The surface this binder covers is a patch of strand and loop, with a helix at its edge, on the molybdopterin synthase sulfur carrier subunit from unclassified Candidatus Kentron. It mixes aromatic and aliphatic side chains with a few charged ones and runs out into the C-terminal tail.

Target sequence: MSETTMRYRVTLFAGLKEHTGREEWIHEGDAALTARELLHAFFDQYPGLEKLREVTRIAINHAFCREDSPVDPADELAFIPPVSGG

The starting design is a 72-residue helical minibinder: GRSLREVAREVVRLARSQWPGLSSDEKRLVYYARAAVEAAVDPSAAPGVGRSPRQRRILARRLERLAARLRQ

Here is the predicted structure of the unmutated complex.
């Protein structure tokens, strides 16, 4: 494992939490990521959730962000699927 | 009824002290409420939250139900 590993901790809600069985998802890699890249890495790992890929939002420090926003491993991160999926 | 922004502010306020007791679905609604409040201050912070008038009305109704529960 690289000594400069980026470690992201993402809180999961609703169907994401139920499908993965996790309250949070840990992603490690060598590169700094954008919000879109982090979101895509999650859905690439869980193809059973593909229908939620285009409708799930990422929150950085309690605010929704643009997909091209940079993500810091120290940020509080959450993936938030739509409320209408109820 | 109240605007999305008005009910969202109340939900954020009520949820602060009750966060550990919220269900996953309720926590998700609080995130959308925070986004609605933030969009009034910084429109770039909440892209896509209640983009259509219909989506905003649906979210507002769900937040109103949550607010009513949290007041009890």
């Amino acid at each position: 494992m690289s000594e400069t590993t980026m470690r992201y901790r993402v809180t999961l809600f609703a169907g994401l939490k139920e499908h993965t069985g996790r309250e949070e998802w840990i992603h490690e890699g060598d590169a700094a990521l954008t919000a879109r890249e982090l979101l895509h890495a999650f859905f690439d790992q869980y193809p059973g959730l593909e229908k939620l890929r285009e409708v799930t939002r990422i929150a950085i420090n309690h605010a929704f962000c643009r997909e091209d926003s940079p993500v810091d491993p120290a940020d509080e991160l959450a993936f938030i699927p739509p409320v209408s999926g109820g | 009824g109240r605007s999305l922004r008005e009910v969202a502010r109340e939900v954020v306020r009520l949820a602060r002290s009750q966060w550990p007791g919220l269900s996953s679905d309720e926590k998700r609604l609080v995130y959308y409420a925070r986004a609605a409040v933030e969009a009034a201050v910084d429109p770039s912070a909440a892209p896509g939250v209640g983009r259509s008038p219909r989506q905003r009305r649906i979210l507002a109704r769900r937040l109103e139900r949550l607010a009513a529960r949290l007041r009890q």

Nothing here is measured in a lab: the structures are computed, and each effect is called from how the predicted interface rates. Each trial changes the best design so far, which I'll call the template. At the outset that is the starting design, which cannot be placed on the target with any confidence.

Trial 1 makes two changes in the binder's helix 2, D25M and K27V, trading two charged side chains for hydrophobic ones. Neither Asp25 nor Lys27 has contacts that can be assigned. The pair is predicted to be affinity-reducing. The variant has no reliable placement either, so there are no contacts to explain the drop, and the template stays.

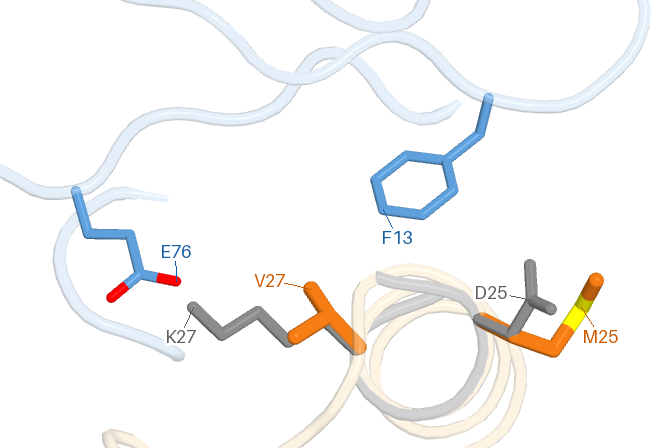
K27V and D25M near target Phe13 and Glu76, with the old binder laid onto the new pose, old side chains in gray, new ones in orange and target residues in blue. Dashes in these pictures mark polar contacts in a single prediction; a bond that most other predictions lack is treated as absent in the text.

Trial 2 is A45L, which enlarges a helix 3 alanine whose partners on the target are unknown. Predicted affinity shows no real departure from the template. The extra hydrophobic bulk leaves the docking unresolved, and the change is not kept.

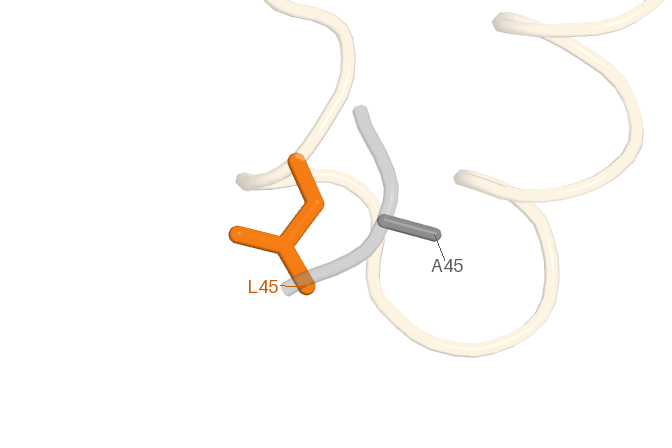
A45L, with the old binder overlaid on the new pose and no target residue near enough to draw.

Trial 3 pairs S24V with Y32M in helix 2, removing two hydroxyls and an aromatic ring, again from residues with no dependable contacts. Checked in silico, it looks like a downgrade. The complex remains uncertain, and this trial cannot divide the blame between the two changes.

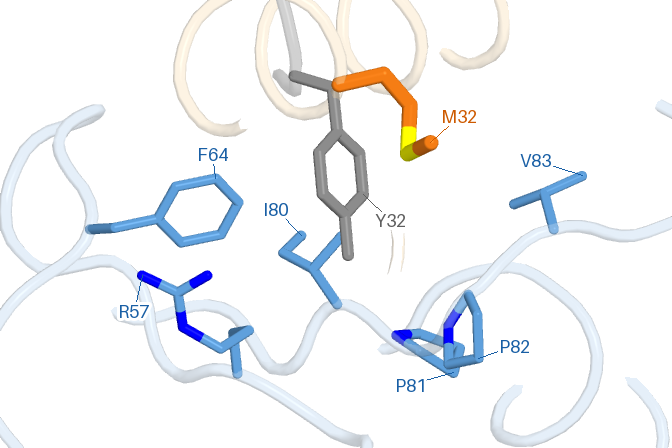
Y32M beside target Arg57, Phe64, Ile80, Pro81, Pro82 and Val83.

Trial 4 introduces two histidines, R34H in helix 2 and V49H in helix 3. What Arg34 and Val49 touch in the template is unsettled. The binder with both is a comparable predicted hit to the template. It still finds no definite seat on the target, and neither change carries forward.

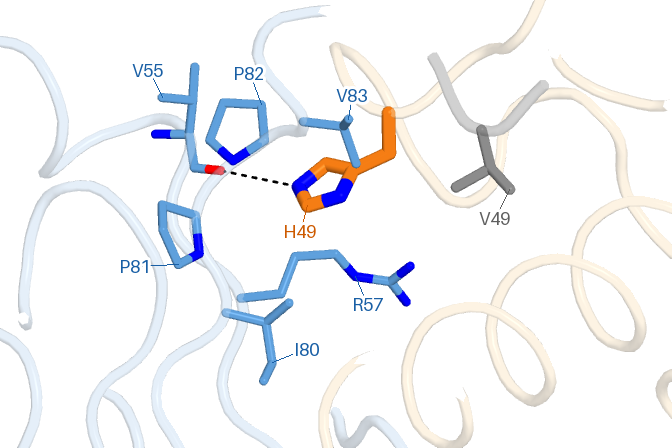
V49H near target Val55, Arg57 and Ile80 through Val83, with the old binder superimposed on the new pose.

Trial 5 combines R34N, which shortens and neutralizes the same arginine, with A46L in helix 3. Ala46 has no assignable partner either. Against the target, this variant is predicted to perform worse than the template. With no trustworthy structure before or after, the cause stays open.

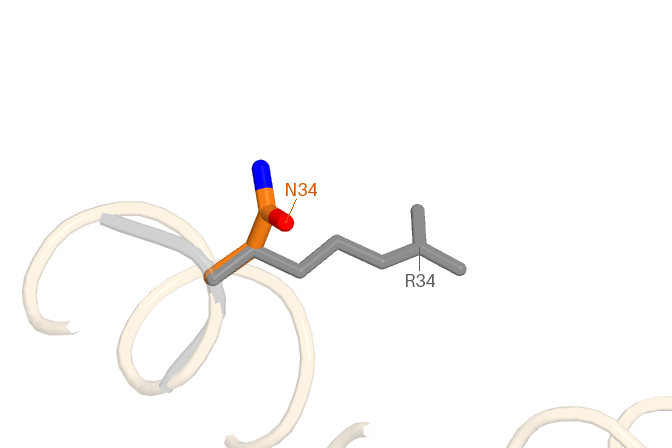
R34N, with the old binder laid onto the new pose and no target residue within drawing range.

Trial 6 is K27I alone, a branched hydrophobe in place of the long, charged Lys27 of helix 2, whose contacts are undefined. In terms of predicted binding, it is a step backward. The placement stays doubtful. Isoleucine, like the valine in trial 1, is beta-branched and less comfortable in a helix than lysine, which may contribute.

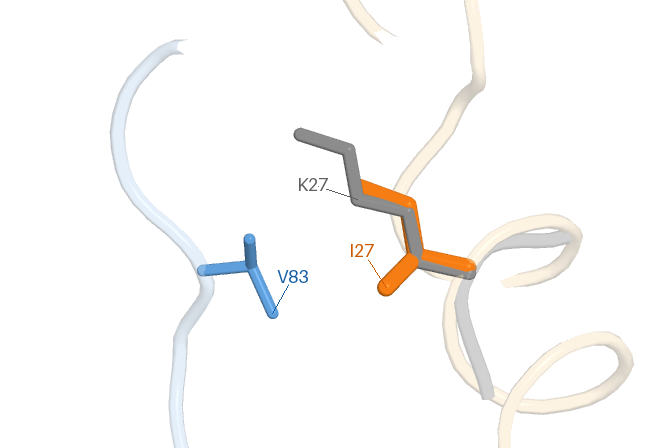
K27I near target Val83, with the old binder overlaid on the new pose.

Trial 7, Y31L, swaps an aromatic ring in helix 2 for a smaller aliphatic group. Tyr31 has no contacts I can rely on in this template. The change comes out as affinity-reducing in the prediction. The variant offers no firm geometry to interpret, though the result suggests that hydrophobicity alone does not replace this tyrosine.

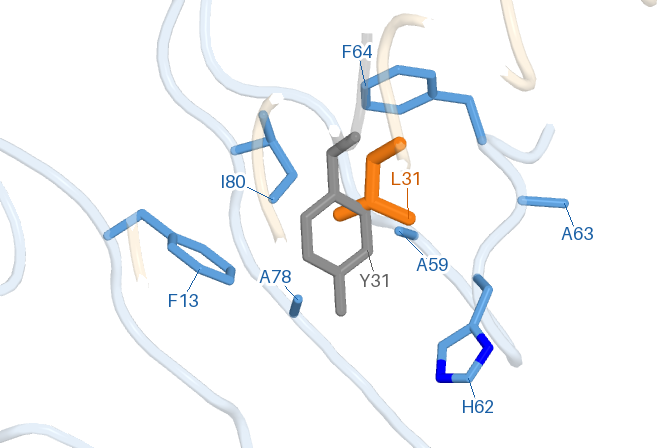
Y31L among target Phe13, Ala59, His62, Phe64, Ala78 and Ile80.

Trial 8, R28L, swaps a positive charge in helix 2 for a medium-sized hydrophobe. Like its neighbors, Arg28 has no established partner. Predicted affinity shows a large improvement over the template. The binder now takes up a well-defined position, with Leu28 resting against target Phe13. The likely reason is that leucine can be buried beside that ring cheaply, whereas arginine would have to shed the water around its charge. R28L joins the template.

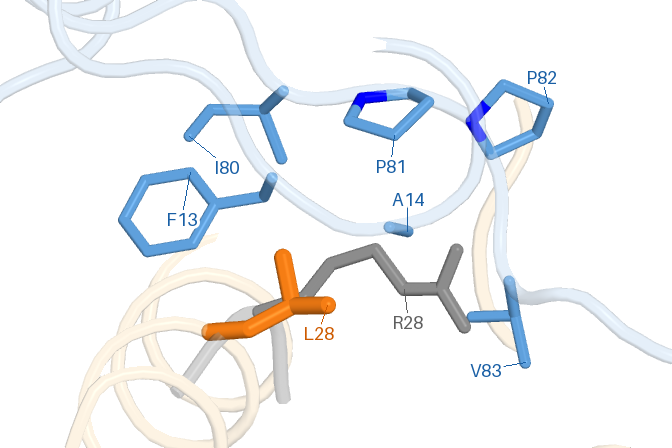
R28L with target Phe13, Ala14 and Ile80 through Val83.

Trial 9 enlarges two helix 3 alanines with A45L and A46Y. In the template, the backbone of Ala45 hydrogen bonds to target Arg57, and Ala46 just grazes that arginine. Checked in silico, the pair looks like a wash. Leu45 lies against target Cys65 and Arg66, while Tyr46 meets target Arg57, Phe64 and Ile80 and hydrogen bonds to the Pro81 backbone. Binder Gln55 also picks up target Gly86. Losing the backbone bond to Arg57 may offset these additions; in any case, more contact does not guarantee a better design. Neither change is kept.

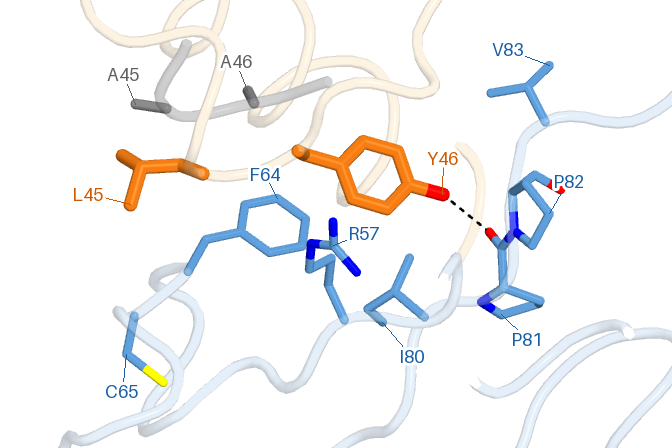
A46Y and A45L with target Arg57, Phe64, Cys65 and Ile80 through Val83.

Trial 10 is Y31I. Binder Tyr31 now nestles among target Phe13, Ala59, His62, Phe64, Ala78 and Ile80, spanning strand and loop residues. The binder with Y31I is a far weaker predicted hit than the template, and it no longer docks convincingly. Isoleucine probably lacks the reach and flat face needed to fill that pocket, a reading that also fits leucine in trial 7. Tyr31 stays.

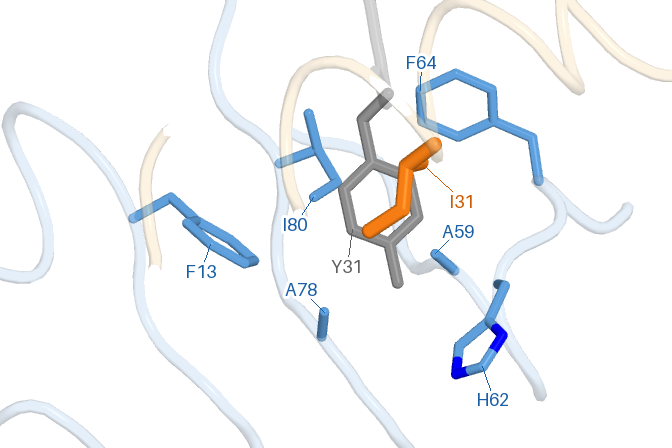
Y31I surrounded by target Phe13, Ala59, His62, Phe64, Ala78 and Ile80.

Trial 11 takes S24V by itself. Ser24, in the binder's helix 2, hydrogen bonds to Lys17 on the target's helix. Against the target, the variant is computed to perform worse than the template. Val24 leans on target Phe13, but the bond to Lys17 is gone. This edge of the site seems to value a small polar partner over extra hydrophobic contact, which could also account for part of trial 3.

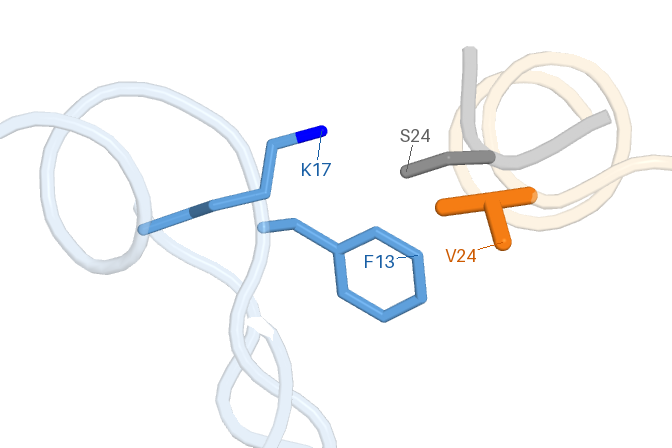
S24V next to target Phe13 and Lys17.

Trial 12 is G48L in helix 3, where Gly48 only brushes target Pro82. In terms of predicted binding, this is an improvement over the template. Leu48 fits against target Arg57, Phe64, Pro81 and Pro82, and its backbone hydrogen bonds to that of Val83. Binder Tyr32 gains a bond to the Val83 backbone too. Leucine plausibly fills space that glycine leaves empty and steadies the helix, helping the binder line up with the target's tail. The template now carries R28L and G48L.

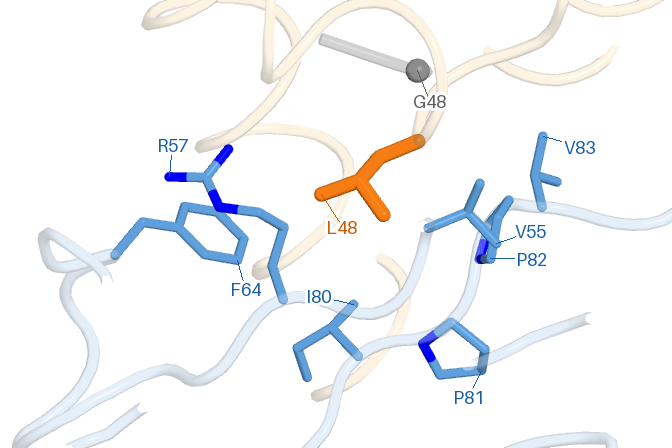
G48L with target Val55, Arg57, Phe64 and Ile80 through Val83.

Trial 13, Y31W, puts a larger aromatic where Tyr31 contacts target Phe13, Ala59, His62, Phe64, Ala78 and Ile80. The change is predicted to be affinity-neutral. Trp31 holds most of those partners, exchanging Ala78 for Ala63. Nearby, binder Trp19 and Arg34 lose their hydrogen bonds to target His62, and Arg34 comes away from Phe64. The pocket apparently accepts another aromatic ring, but any benefit from the bulk may be spent disturbing the neighbors. The template keeps tyrosine.

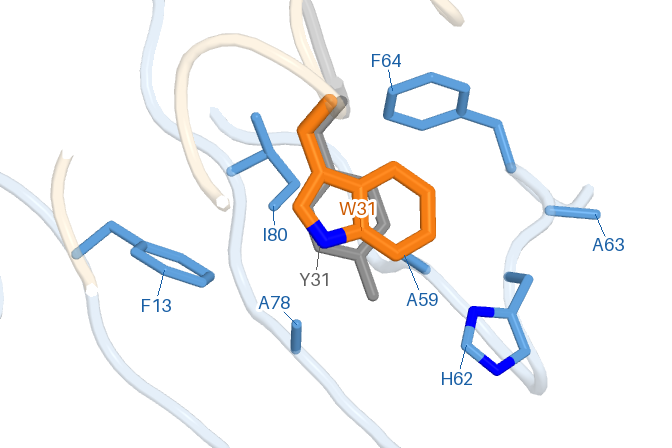
Y31W among target Phe13, Ala59, His62, Ala63, Phe64, Ala78 and Ile80.

Trial 14 makes adjacent changes in helix 3, L48F and V49P. Leu48 contacts target Arg57, Phe64, Pro81 and Pro82 and makes its backbone bond with Val83, a residue that binder Val49 only skims. Predicted affinity declines from the template. Phe48 retains Arg57 and Phe64 and reaches Ile80, but gives up both prolines and the backbone bond. Pro49 still only skims Val83, and binder Arg34 loses target Phe64. Proline may distort the helix, or the phenyl ring may fit poorly beside the tail; the two cannot be separated here, and both are dropped.

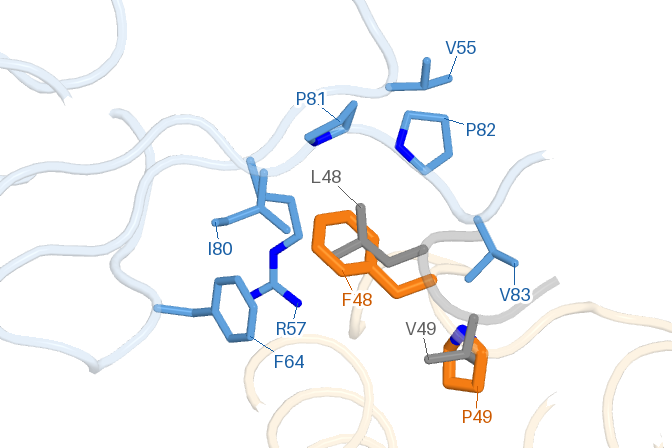
L48F and V49P near target Val55, Arg57, Phe64 and Ile80 through Val83.

Trial 15, K27G, removes the side chain of binder Lys27, which lies along target Phe13. The binder with K27G is a much weaker predicted hit than the template. Gly27 makes no consistent contact, and the binder shifts on the target: Trp19 loses its bond to target His62, while Tyr31 and Arg34 both lose Phe64. Lysine's methylene chain probably serves as hydrophobic packing, and glycine likely loosens helix 2 as well. Together with the earlier isoleucine and valine variants, this points to a long, unbranched, helix-friendly residue, and Lys27 stays.

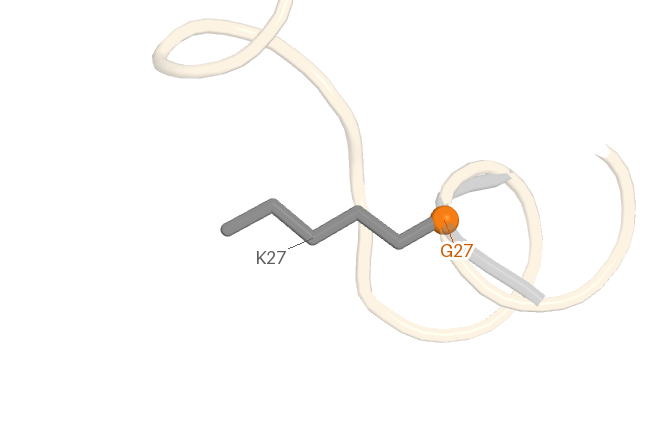
K27G, with the old binder superimposed on the new pose and no target residue close enough to show.

Trial 16 combines W19Y in helix 1 with A45L in helix 3. Trp19 sits against target His62 and hydrogen bonds to it, while Ala45 now makes only glancing contact with target Arg57. Against the target, the variant is predicted to perform better than the template. Tyr19 stays against His62 without the hydrogen bond, and Leu45 covers target Phe64. Binder Arg34 loses its contact with Phe64 and its bond to the His62 backbone. Leucine may be a better partner for that ring than arginine, or the smaller tyrosine may fit more easily. Neither change can take the credit alone, since A45L was isolated only in the starting design, where it made little difference. Both are kept.

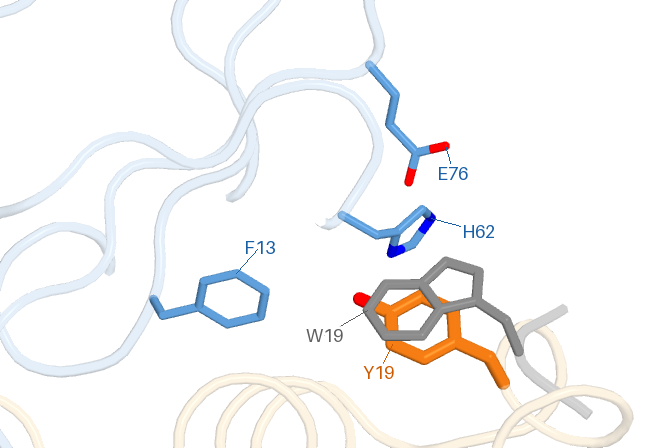
W19Y with target Phe13, His62 and Glu76.

The best design overall is the trial 16 variant, carrying W19Y, R28L, A45L and G48L. It ranks far above the starting design, and its interface is predicted with confidence.

Final sequence: GRSLREVAREVVRLARSQYPGLSSDEKLLVYYARAAVEAAVDPSLAPLVGRSPRQRRILARRLERLAARLRQ

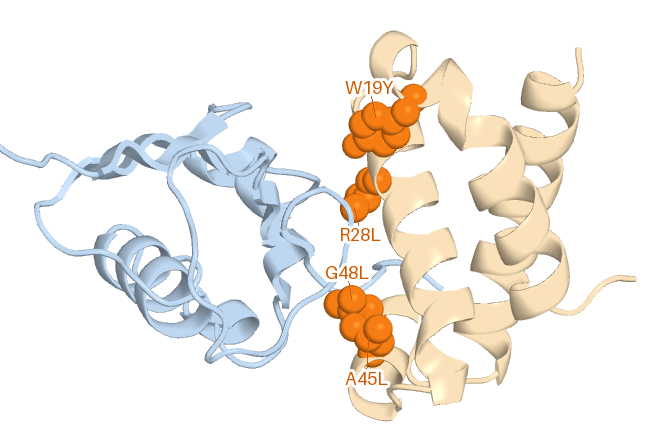
The whole final complex, with the target in pale blue, the binder in pale orange and the side chains that differ from the start as orange spheres.

What the predictions favor against this target is a helix that presents a hydrophobic face to Phe13 and the pocket beside it. On the binder, that means leucine at 28, a long side chain such as lysine at 27, and an aromatic at 31, where tyrosine and tryptophan fare about equally. Binder Tyr32 continues that face onto target Ile80, Pro82 and Val83 and hydrogen bonds to the tail's backbone. At the edges, the modelled interface uses a small polar residue at 24 for target Lys17 and an aromatic at 19 for target His62.

On helix 3, the predictions favor leucine at 48, lying against target Arg57, Phe64, Ile80 and Pro82 with its backbone paired to Val83. Leucine at 45, over Phe64, is favored in company with Tyr19. Binder Ser44 hydrogen bonds to target Arg57, and Arg54, Gln55 and Ile58 of helix 4 meet the target's terminal glycines, though no trial tests those positions.

The predictions disfavor arginine at 28, an aliphatic residue at 31, glycine or isoleucine at 27, valine at 24, glycine at 48, and Phe48 combined with Pro49. Be wary, too, of adding bulk at the expense of the hydrogen bonds to target Lys17 and Val83.